The binder covers a largely hydrophobic surface of pig liver fatty acid-binding protein, spanning its helices, neighboring strands and connecting loops, with charged side chains scattered among the nonpolar ones.

Target sequence: MNFSGKYQVQSQENFEAFMKAVGLPDELIQKGKDIKGTSEIVQNGKHFKLTITTGSKVVQNEFTLGEECEMETLTGEKVKTVVQLEGDNKLVTTFKGIKSVTELNGDIITSTMTLGDIVFKRISKRI

Starting design, a helical minibinder of 79 residues: NEREEFRMLVRALSRIIRYVEEERFIEASAVVKEYAERLRDNRRIHRILSEAYMFIEEYAGEPDWVLEVIKFLKRRAQQ

This is the structural model for those sequences.
């Protein structure tokens, strides 16, 4: 499975439900929904280069499947993690207590981030 | 008691707000984690802090928006 491509965030499921449950003003919820990041993935075998652009930040990381790496997060923190491939289409890692599962199906990436009972899902499309 | 725990939550959110205003997101995230551990036995508060943590981690590139969200959480916690 080849993850290479440029991806545009299409939706962020469960995040809107959370914002509504907290009671955020509708204007703030709509602004959050309009925050659409992009990502670029360059895969060569087991080696990945990942560029994430969100708002004022661009974060670039490299990793090799199954090998410990140091990644920089959007907060600017550097964390050690291991990214594994499950099956032929899922990238799985845990960083800062957040389990991340990124599944590729066709031109759609579904990223599921879980912290305890909290589940946040982001759907992106290859552009 | 729960009233005291909510006062701790308000104090935590106030510290987080100051760090976010300075765009010191590493420190903001650390405060969230510290208080989530200290208050882990109050499920409602622990969930609020865990959700704030995910906001900070996922939206640090939008600091003004994150700030507004955290300020709203503090206002809710004071009620």
């Amino acid at each position: 499975m080849n993850f290479s491509g440029k991806y545009q965030v299409q939706s962020q499921e469960n995040f809107e439900a959370f914002m509504k449950a907290v009671g955020l003003p509708d204007e703030l919820i709509q602004k959050g929904k309009d925050i659409k990041g992009t990502s670029e993935i360059v895969q060569n075998g087991k080696h990945f280069k990942l560029t994430i652009t969100t708002g004022s930040k661009v974060v670039q990381n490299e990793f090799t499947l199954g090998e410990e790496c140091e990644m920089e997060t959007l907060t600017g923190e550097k964390v050690k993690t291991v990214v594994q491939l499950e099956g032929d289409n899922k990238l799985v890692t845990t960083f800062k207590g957040i389990k991340s599962v990124t599944e590729l199906n066709g031109d759609i990436i579904t990223s599921t981030m879980t912290l305890g009972d909290i589940v946040f899902k982001r759907i992106s499309k290859r552009i | 008691n729960e009233r005291e725990e909510f006062r701790m939550l308000v104090r935590a959110l106030s510290r987080i707000i100051r760090y976010v205003e300075e765009e010191r997101f590493i420190e903001a995230s650390a405060v969230v984690k510290e208080y989530a551990e200290r208050l882990r036995d109050n499920r409602r508060i622990h969930r609020i802090l865990s959700e704030a943590y995910m906001f900070i981690e996922e939206y640090a590139g939008e600091p003004d928006w994150v700030l507004e969200v955290i300020k709203f959480l503090k206002r809710r916690a004071q009620q």

Every structure and every change in binding described here is a computed prediction, unconfirmed by measurement. Each round mutates the baseline, the best design so far, which at first is the starting design.

Round 1 tests Trp65Val in binder helix 4. The tryptophan lies against target Phe15, Met19, Leu28, Lys31, Gly32 and Ile35, and hydrogen bonds to the Leu28 backbone. The predicted consequence is much weaker binding. No reliable pose emerges, perhaps because valine is too short to reach across this patch.

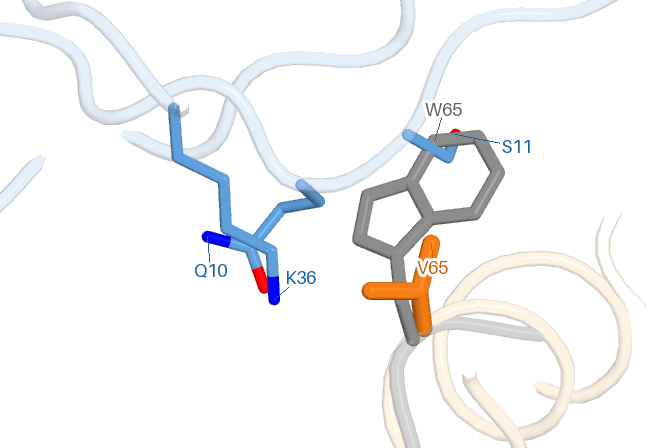
Trp65Val near target Gln10, Ser11 and Lys36, with the old binder laid onto the new pose, the old side chain gray, the new one orange and target residues blue. The close-ups each come from a single predicted structure, whose polar contacts are dashed; some don't hold up in repeat predictions, and the text doesn't count them.

Round 2 makes Glu57Val in binder helix 3. The glutamate touches target Lys96 and Ile98 and forms a salt bridge with that lysine, while sitting near the like-charged Glu77. The variant is likely a far poorer binder than the baseline. Its placement is uncertain, and loss of the salt bridge is one possible cause.

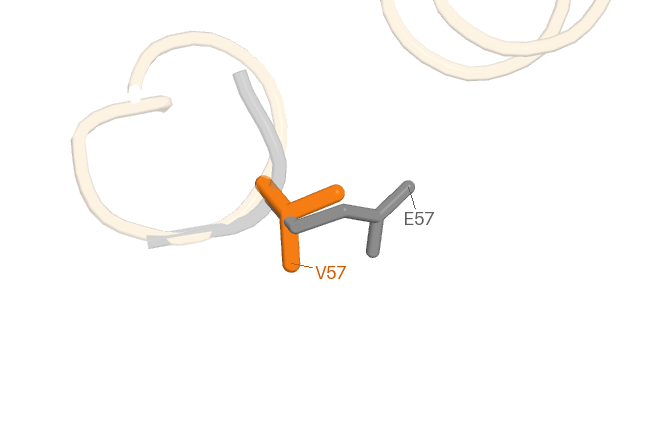
Glu57Val, with the old binder laid onto the new pose and no target residue close enough to draw.

Round 3 introduces Glu62Asn in a binder loop, where the glutamate touches target Ile35 and hydrogen bonds to the Gly55 backbone. The mutation likely disfavors complex formation. Asparagine keeps the Ile35 contact but loses the hydrogen bond, and binder Ser29 and Tyr53 lose theirs to target Lys96. The loop may help seat distant parts of the interface.

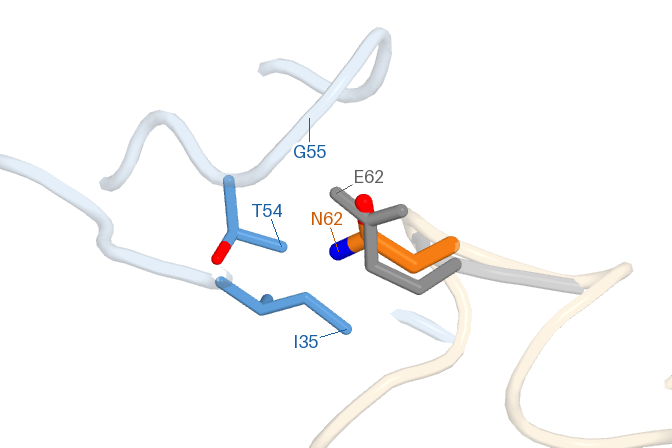
Glu62Asn beside target Ile35, Thr54 and Gly55.

Round 4 tries Arg76His in binder helix 4, replacing an arginine that hydrogen bonds to the backbone of target Val22. Predicted binding holds, and the baseline stays. Histidine only grazes Val22, while binder Arg47 gains a salt bridge to target Asp117. The lost hydrogen bond seems either minor or offset elsewhere.

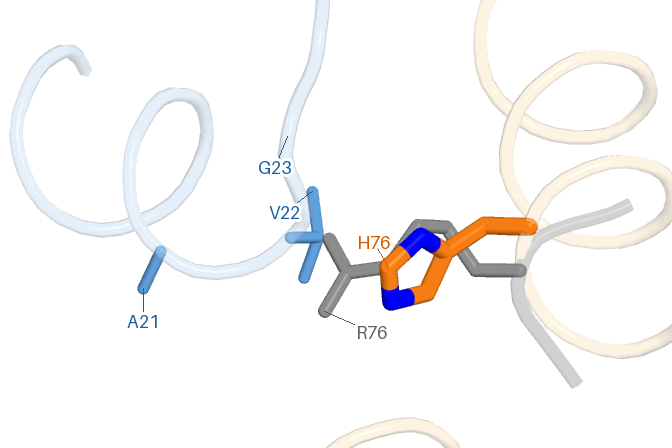
Arg76His beside target Ala21, Val22 and Gly23.

Round 5 makes Glu57Ser, removing the binder glutamate that pairs with target Lys96 and rests on Ile98. With serine in place, the target is predicted to be engaged far worse than by the baseline. There is no dependable pose. Since polar serine fares like valine, the glutamate's reach, charge or both probably matter.

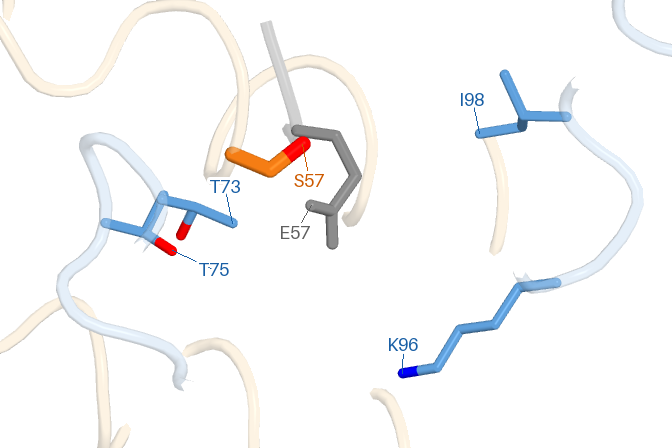
Glu57Ser with target Thr73, Thr75, Lys96 and Ile98.

Round 6 tests Trp65Thr, at the binder tryptophan lodged against the target's helices. The computed consequence is a large loss of binding. The complex cannot be modelled with confidence. Threonine is about the size of valine and more polar, so it too may leave much of the nonpolar patch uncovered.

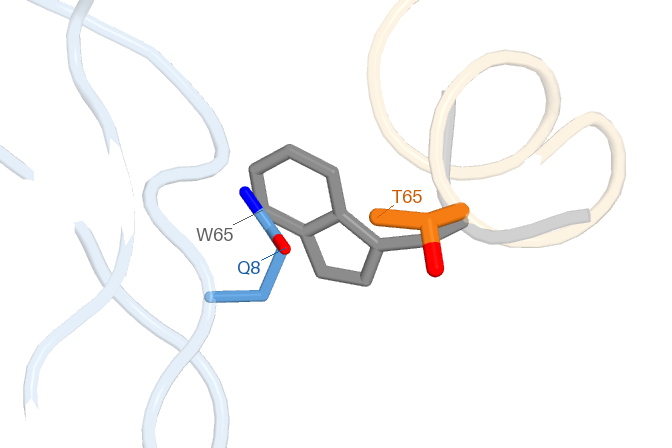
Trp65Thr near target Gln8, with the old binder laid onto the new pose.

Round 7 puts Arg76Ile in the binder, at the arginine bonded to the backbone of target Val22. The variant is likely on par with the baseline and is not kept. Isoleucine rests against Val22 without a hydrogen bond. Together with histidine, it suggests that this position accepts quite different chemistries.

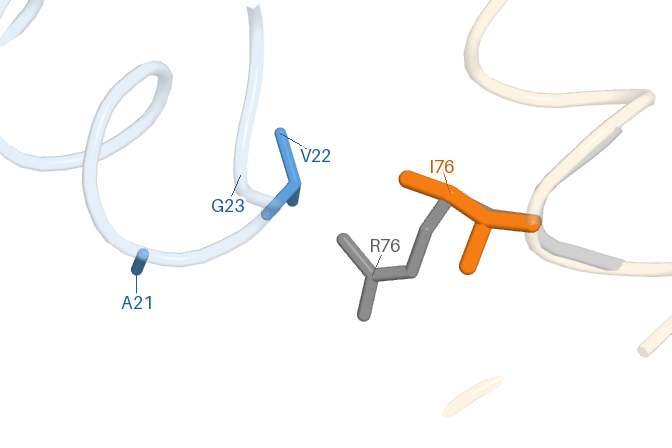
Arg76Ile beside target Ala21, Val22 and Gly23.

Round 8 combines Glu57Trp+Trp65His+Val69Leu. Binder Glu57 pairs with target Lys96, binder Trp65 spans the target's helices, and binder Val69 touches target Leu24 and Leu28. The combination likely disfavors complex formation strongly. No trustworthy pose results, and no single mutation can be blamed, although positions 57 and 65 both appear sensitive in earlier rounds.

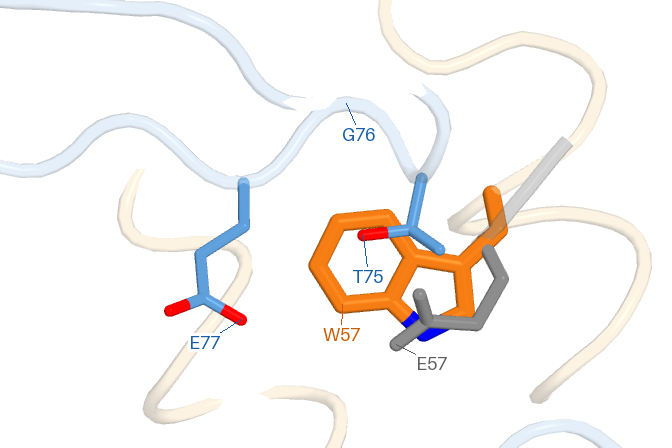
Glu57Trp near target Thr75, Gly76 and Glu77, with the old binder laid onto the new pose.

Round 9 makes Glu58Gln in binder helix 3. The glutamate lies against target Phe120 and forms a salt bridge with Arg122. Predicted binding improves, and Glu58Gln enters the baseline. Glutamine keeps the Phe120 contact, adds target Met113, and hydrogen bonds to Arg122 through both side chain and backbone. In these nonpolar surroundings, a neutral amide probably costs less to strip of water than a carboxylate, while still giving the arginine a partner.

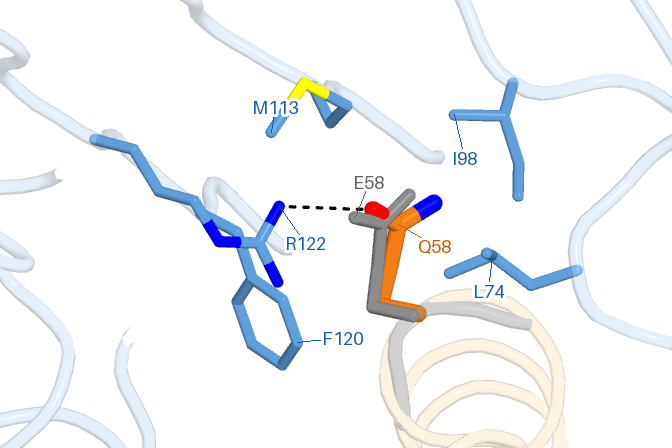
Glu58Gln among target Leu74, Ile98, Met113, Phe120 and Arg122.

Round 10 tries Ile56Gln in binder helix 3, where the isoleucine only brushes target Thr75. With glutamine there, the target is expected to be engaged far worse than by the baseline. The binder has no confident placement. Direct contacts do not explain this, but the isoleucine may support the binder's own fold.

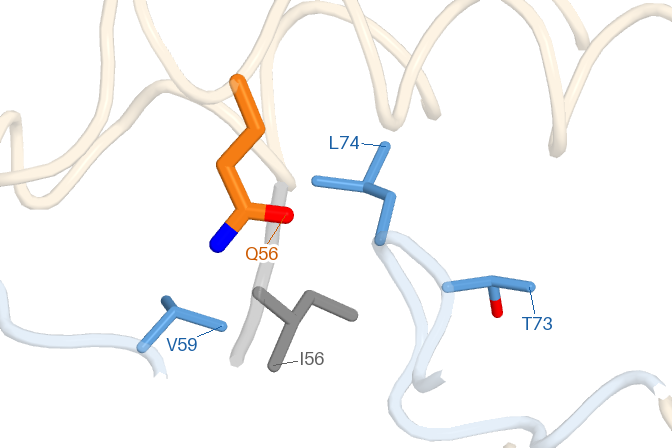
Ile56Gln near target Val59, Thr73 and Leu74, with the old binder laid onto the new pose.

Round 11 tests Gly61Leu in the binder loop, where the glycine backbone hydrogen bonds to target Ser56. The predicted result is that binding holds, so the baseline keeps glycine. Leucine gives up that bonding and settles against target Thr54, Lys57, Val59 and Leu74, while binder Glu23 pairs with target Lys57. The new contacts appear to balance those lost.

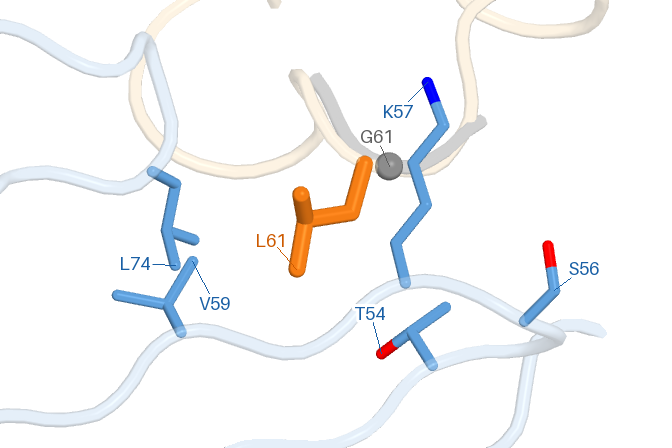
Gly61Leu among target Thr54, Ser56, Lys57, Val59 and Leu74.

Round 12 puts Phe25Thr in binder helix 2, where the ring rests on target Thr75. This is likely a much poorer binder than the baseline. Threonine still touches Thr75 and even hydrogen bonds to its backbone, but binder Ile26 loses contact with it, and binder Tyr53 loses its bond to target Lys96. The ring's bulk may hold this region in position.

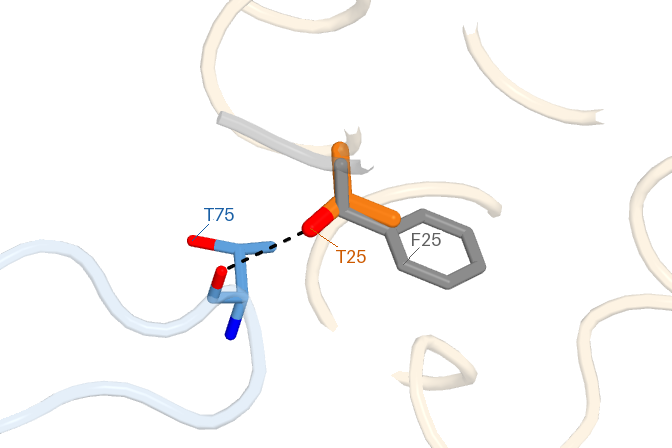
Phe25Thr beside target Thr75.

Round 13 makes Val69Ile in binder helix 4, facing target Leu24 and Leu28. The mutation likely leaves complex formation unaffected and is not carried forward. Isoleucine keeps Leu24 but not Leu28, so the extra carbon seems to buy no useful packing.

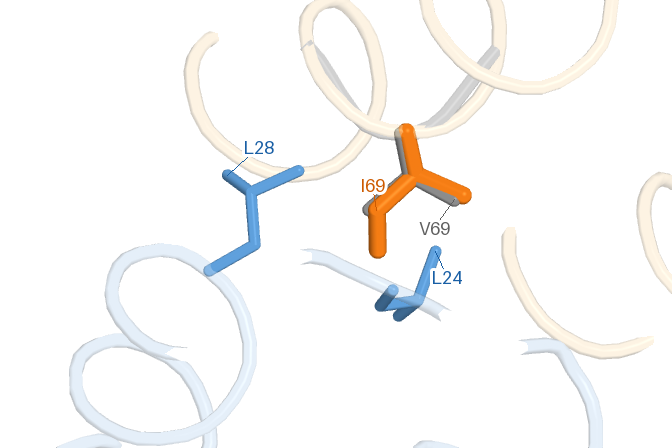
Val69Ile beside target Leu24 and Leu28.

Round 14 introduces Ile26Glu in binder helix 2, where the isoleucine lies across target Thr75, Gly76 and Glu77. Computed binding worsens sharply. No reliable pose is available, but trading nonpolar packing for a negative charge next to target Glu77 is a plausible cause.

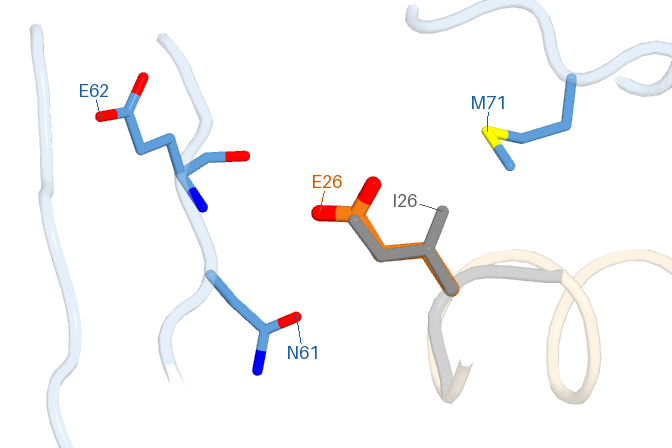
Ile26Glu near target Asn61, Glu62 and Met71, with the old binder laid onto the new pose.

Round 15 tries Glu51Gly in binder helix 3. In the baseline, the glutamate touches target Phe18, Val22 and Ile118. With glycine in place, the target is predicted to be engaged better, and Glu51Gly joins Glu58Gln in the baseline. Glycine itself makes only marginal contact, but binder Arg47 now reaches target Phe18, and binder Leu73 reaches target Val22. Removing a charge from this hydrophobic patch may lower the cost of burial and let neighbors close in.

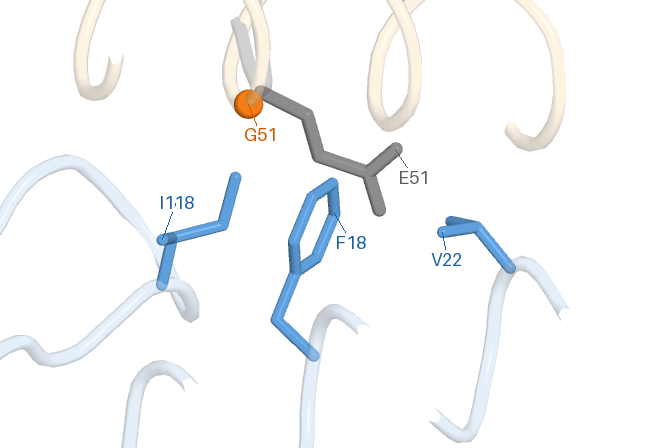
Glu51Gly beside target Phe18, Val22 and Ile118.

Round 16 tests Ser50Leu in binder helix 3, where the serine scarcely reaches target Leu115 and Ile118. The modelled result is about the same binding, and the baseline stays. Leucine packs against Leu115, but binder Gln58 loses contact with target Phe120, and binder Tyr59 with target Ile35. Gains and losses may cancel.

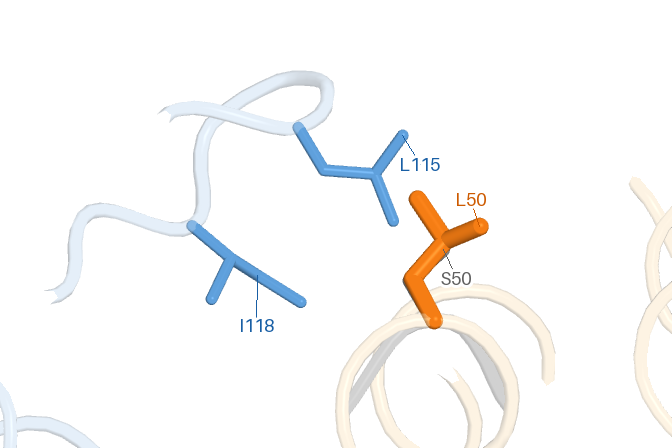
Ser50Leu beside target Leu115 and Ile118.

Round 17 combines Ile26Tyr+Glu57His+Arg76Ile. On the target, the old isoleucine covers Thr75 to Glu77, the glutamate pairs with Lys96, and the arginine bonds to the Val22 backbone. The set likely disfavors complex formation. Tyrosine keeps only target Glu77, histidine touches target Thr75, Lys96 and Ile98 without a salt bridge, and the new isoleucine meets target Gly23. Arg76Ile alone is neutral in the starting design, which points tentatively to position 26, 57 or both.

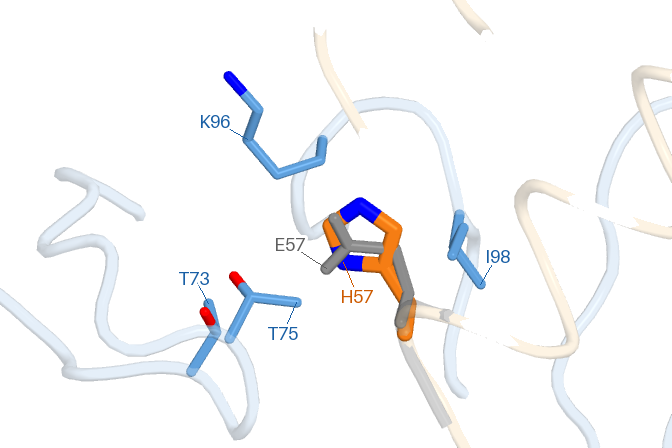
Glu57His with target Thr73, Thr75, Lys96 and Ile98.

Round 18 makes Trp65Ile. In this baseline, the binder tryptophan touches target Met19, Lys31, Gly32 and Ile35 and bonds to the Leu28 backbone. The mutation likely leaves complex formation unaffected, and tryptophan stays. Isoleucine packs against target Leu28, Lys31 and Ile35, so the ring appears dispensable here. It may offer just enough nonpolar reach where valine and threonine fall short. Alternatively, Glu58Gln and Glu51Gly, absent from those variants, may make the position more forgiving.

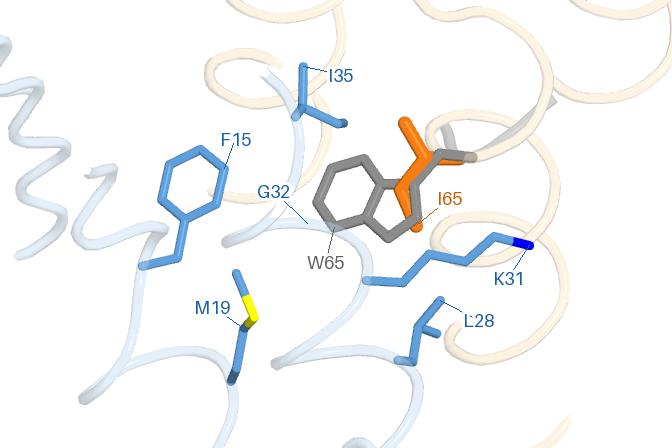
Trp65Ile with target Phe15, Met19, Leu28, Lys31, Gly32 and Ile35.

Round 19 combines Lys33Arg+Ser50Leu+Tyr53Phe. Binder Lys33, in helix 2, has no lasting target contact, and binder Ser50 skims target Leu115 and Ile118. Binder Tyr53, in helix 3, lies on target Lys96, Ile98 and Leu115 and bonds to the Lys96 backbone. Predicted binding improves slightly, and all three mutations are kept. Arginine forms a salt bridge with target Glu77, leucine meets target Leu115, and phenylalanine retains the tyrosine's packing without its hydrogen bond. The added charge pair may help, but credit cannot be assigned: only Ser50Leu is tested alone, with no clear effect.

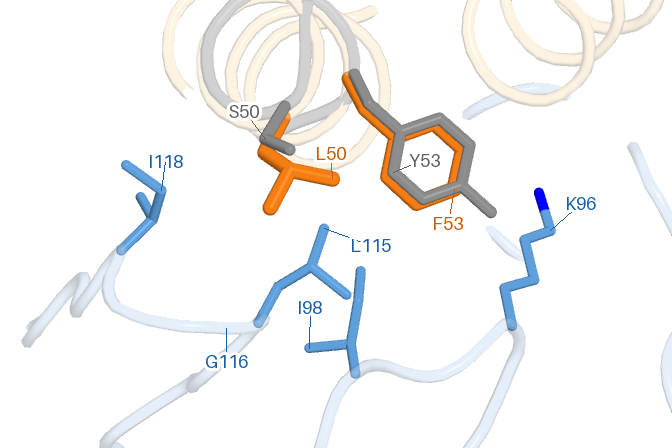
Tyr53Phe+Ser50Leu with target Lys96, Ile98, Leu115, Gly116 and Ile118.

The best design in the series carries Lys33Arg+Ser50Leu+Glu51Gly+Tyr53Phe+Glu58Gln. It is predicted to bind far better than the starting design, and its interface is modelled with confidence.

Final sequence: NEREEFRMLVRALSRIIRYVEEERFIEASAVVREYAERLRDNRRIHRILLGAFMFIEQYAGEPDWVLEVIKFLKRRAQQ

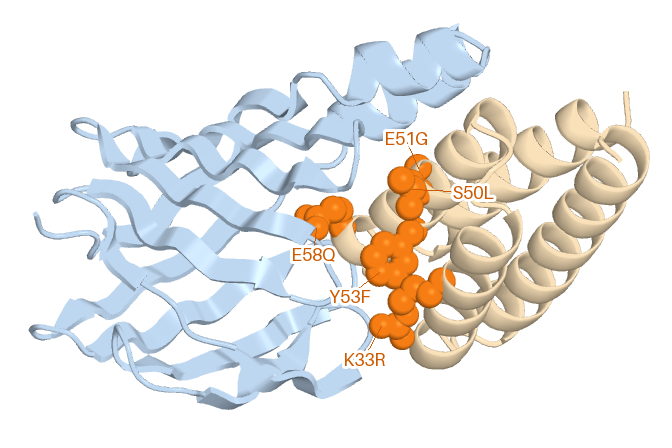
The whole final complex, with the target pale blue, the binder pale orange and side chains that differ from the start as orange spheres.

The predictions favor a binder that covers this target's hydrophobic surface with nonpolar or neutral side chains. Binder helix 3 supplies the center, with Phe53 and Met54 against target Ile98 and Leu115, and binder Phe55 and Tyr59 around target Phe15, although positions 54, 55 and 59 are not varied here. Glutamine is preferred to glutamate at binder position 58, even opposite target Arg122, and glycine is preferred to glutamate at position 51, beside target Phe18.

Charge still has its place. The models favor glutamate at binder position 57, paired with target Lys96, and accommodate arginine at position 33 opposite target Glu77. They favor bulky nonpolar side chains at binder positions 25, 26 and 56, near target Thr75. Against the target's helices, binder position 65 is well served by tryptophan, with isoleucine comparable in a design carrying Gln58 and Gly51. Binder positions 50, 61, 69 and 76 tolerate the single mutations tried, without clear gain.

The changes to avoid, on these predictions, are valine or threonine at binder position 65, short uncharged residues at 57, an acid at 26, polar replacements at 25 or 56, and asparagine in place of the loop glutamate at 62.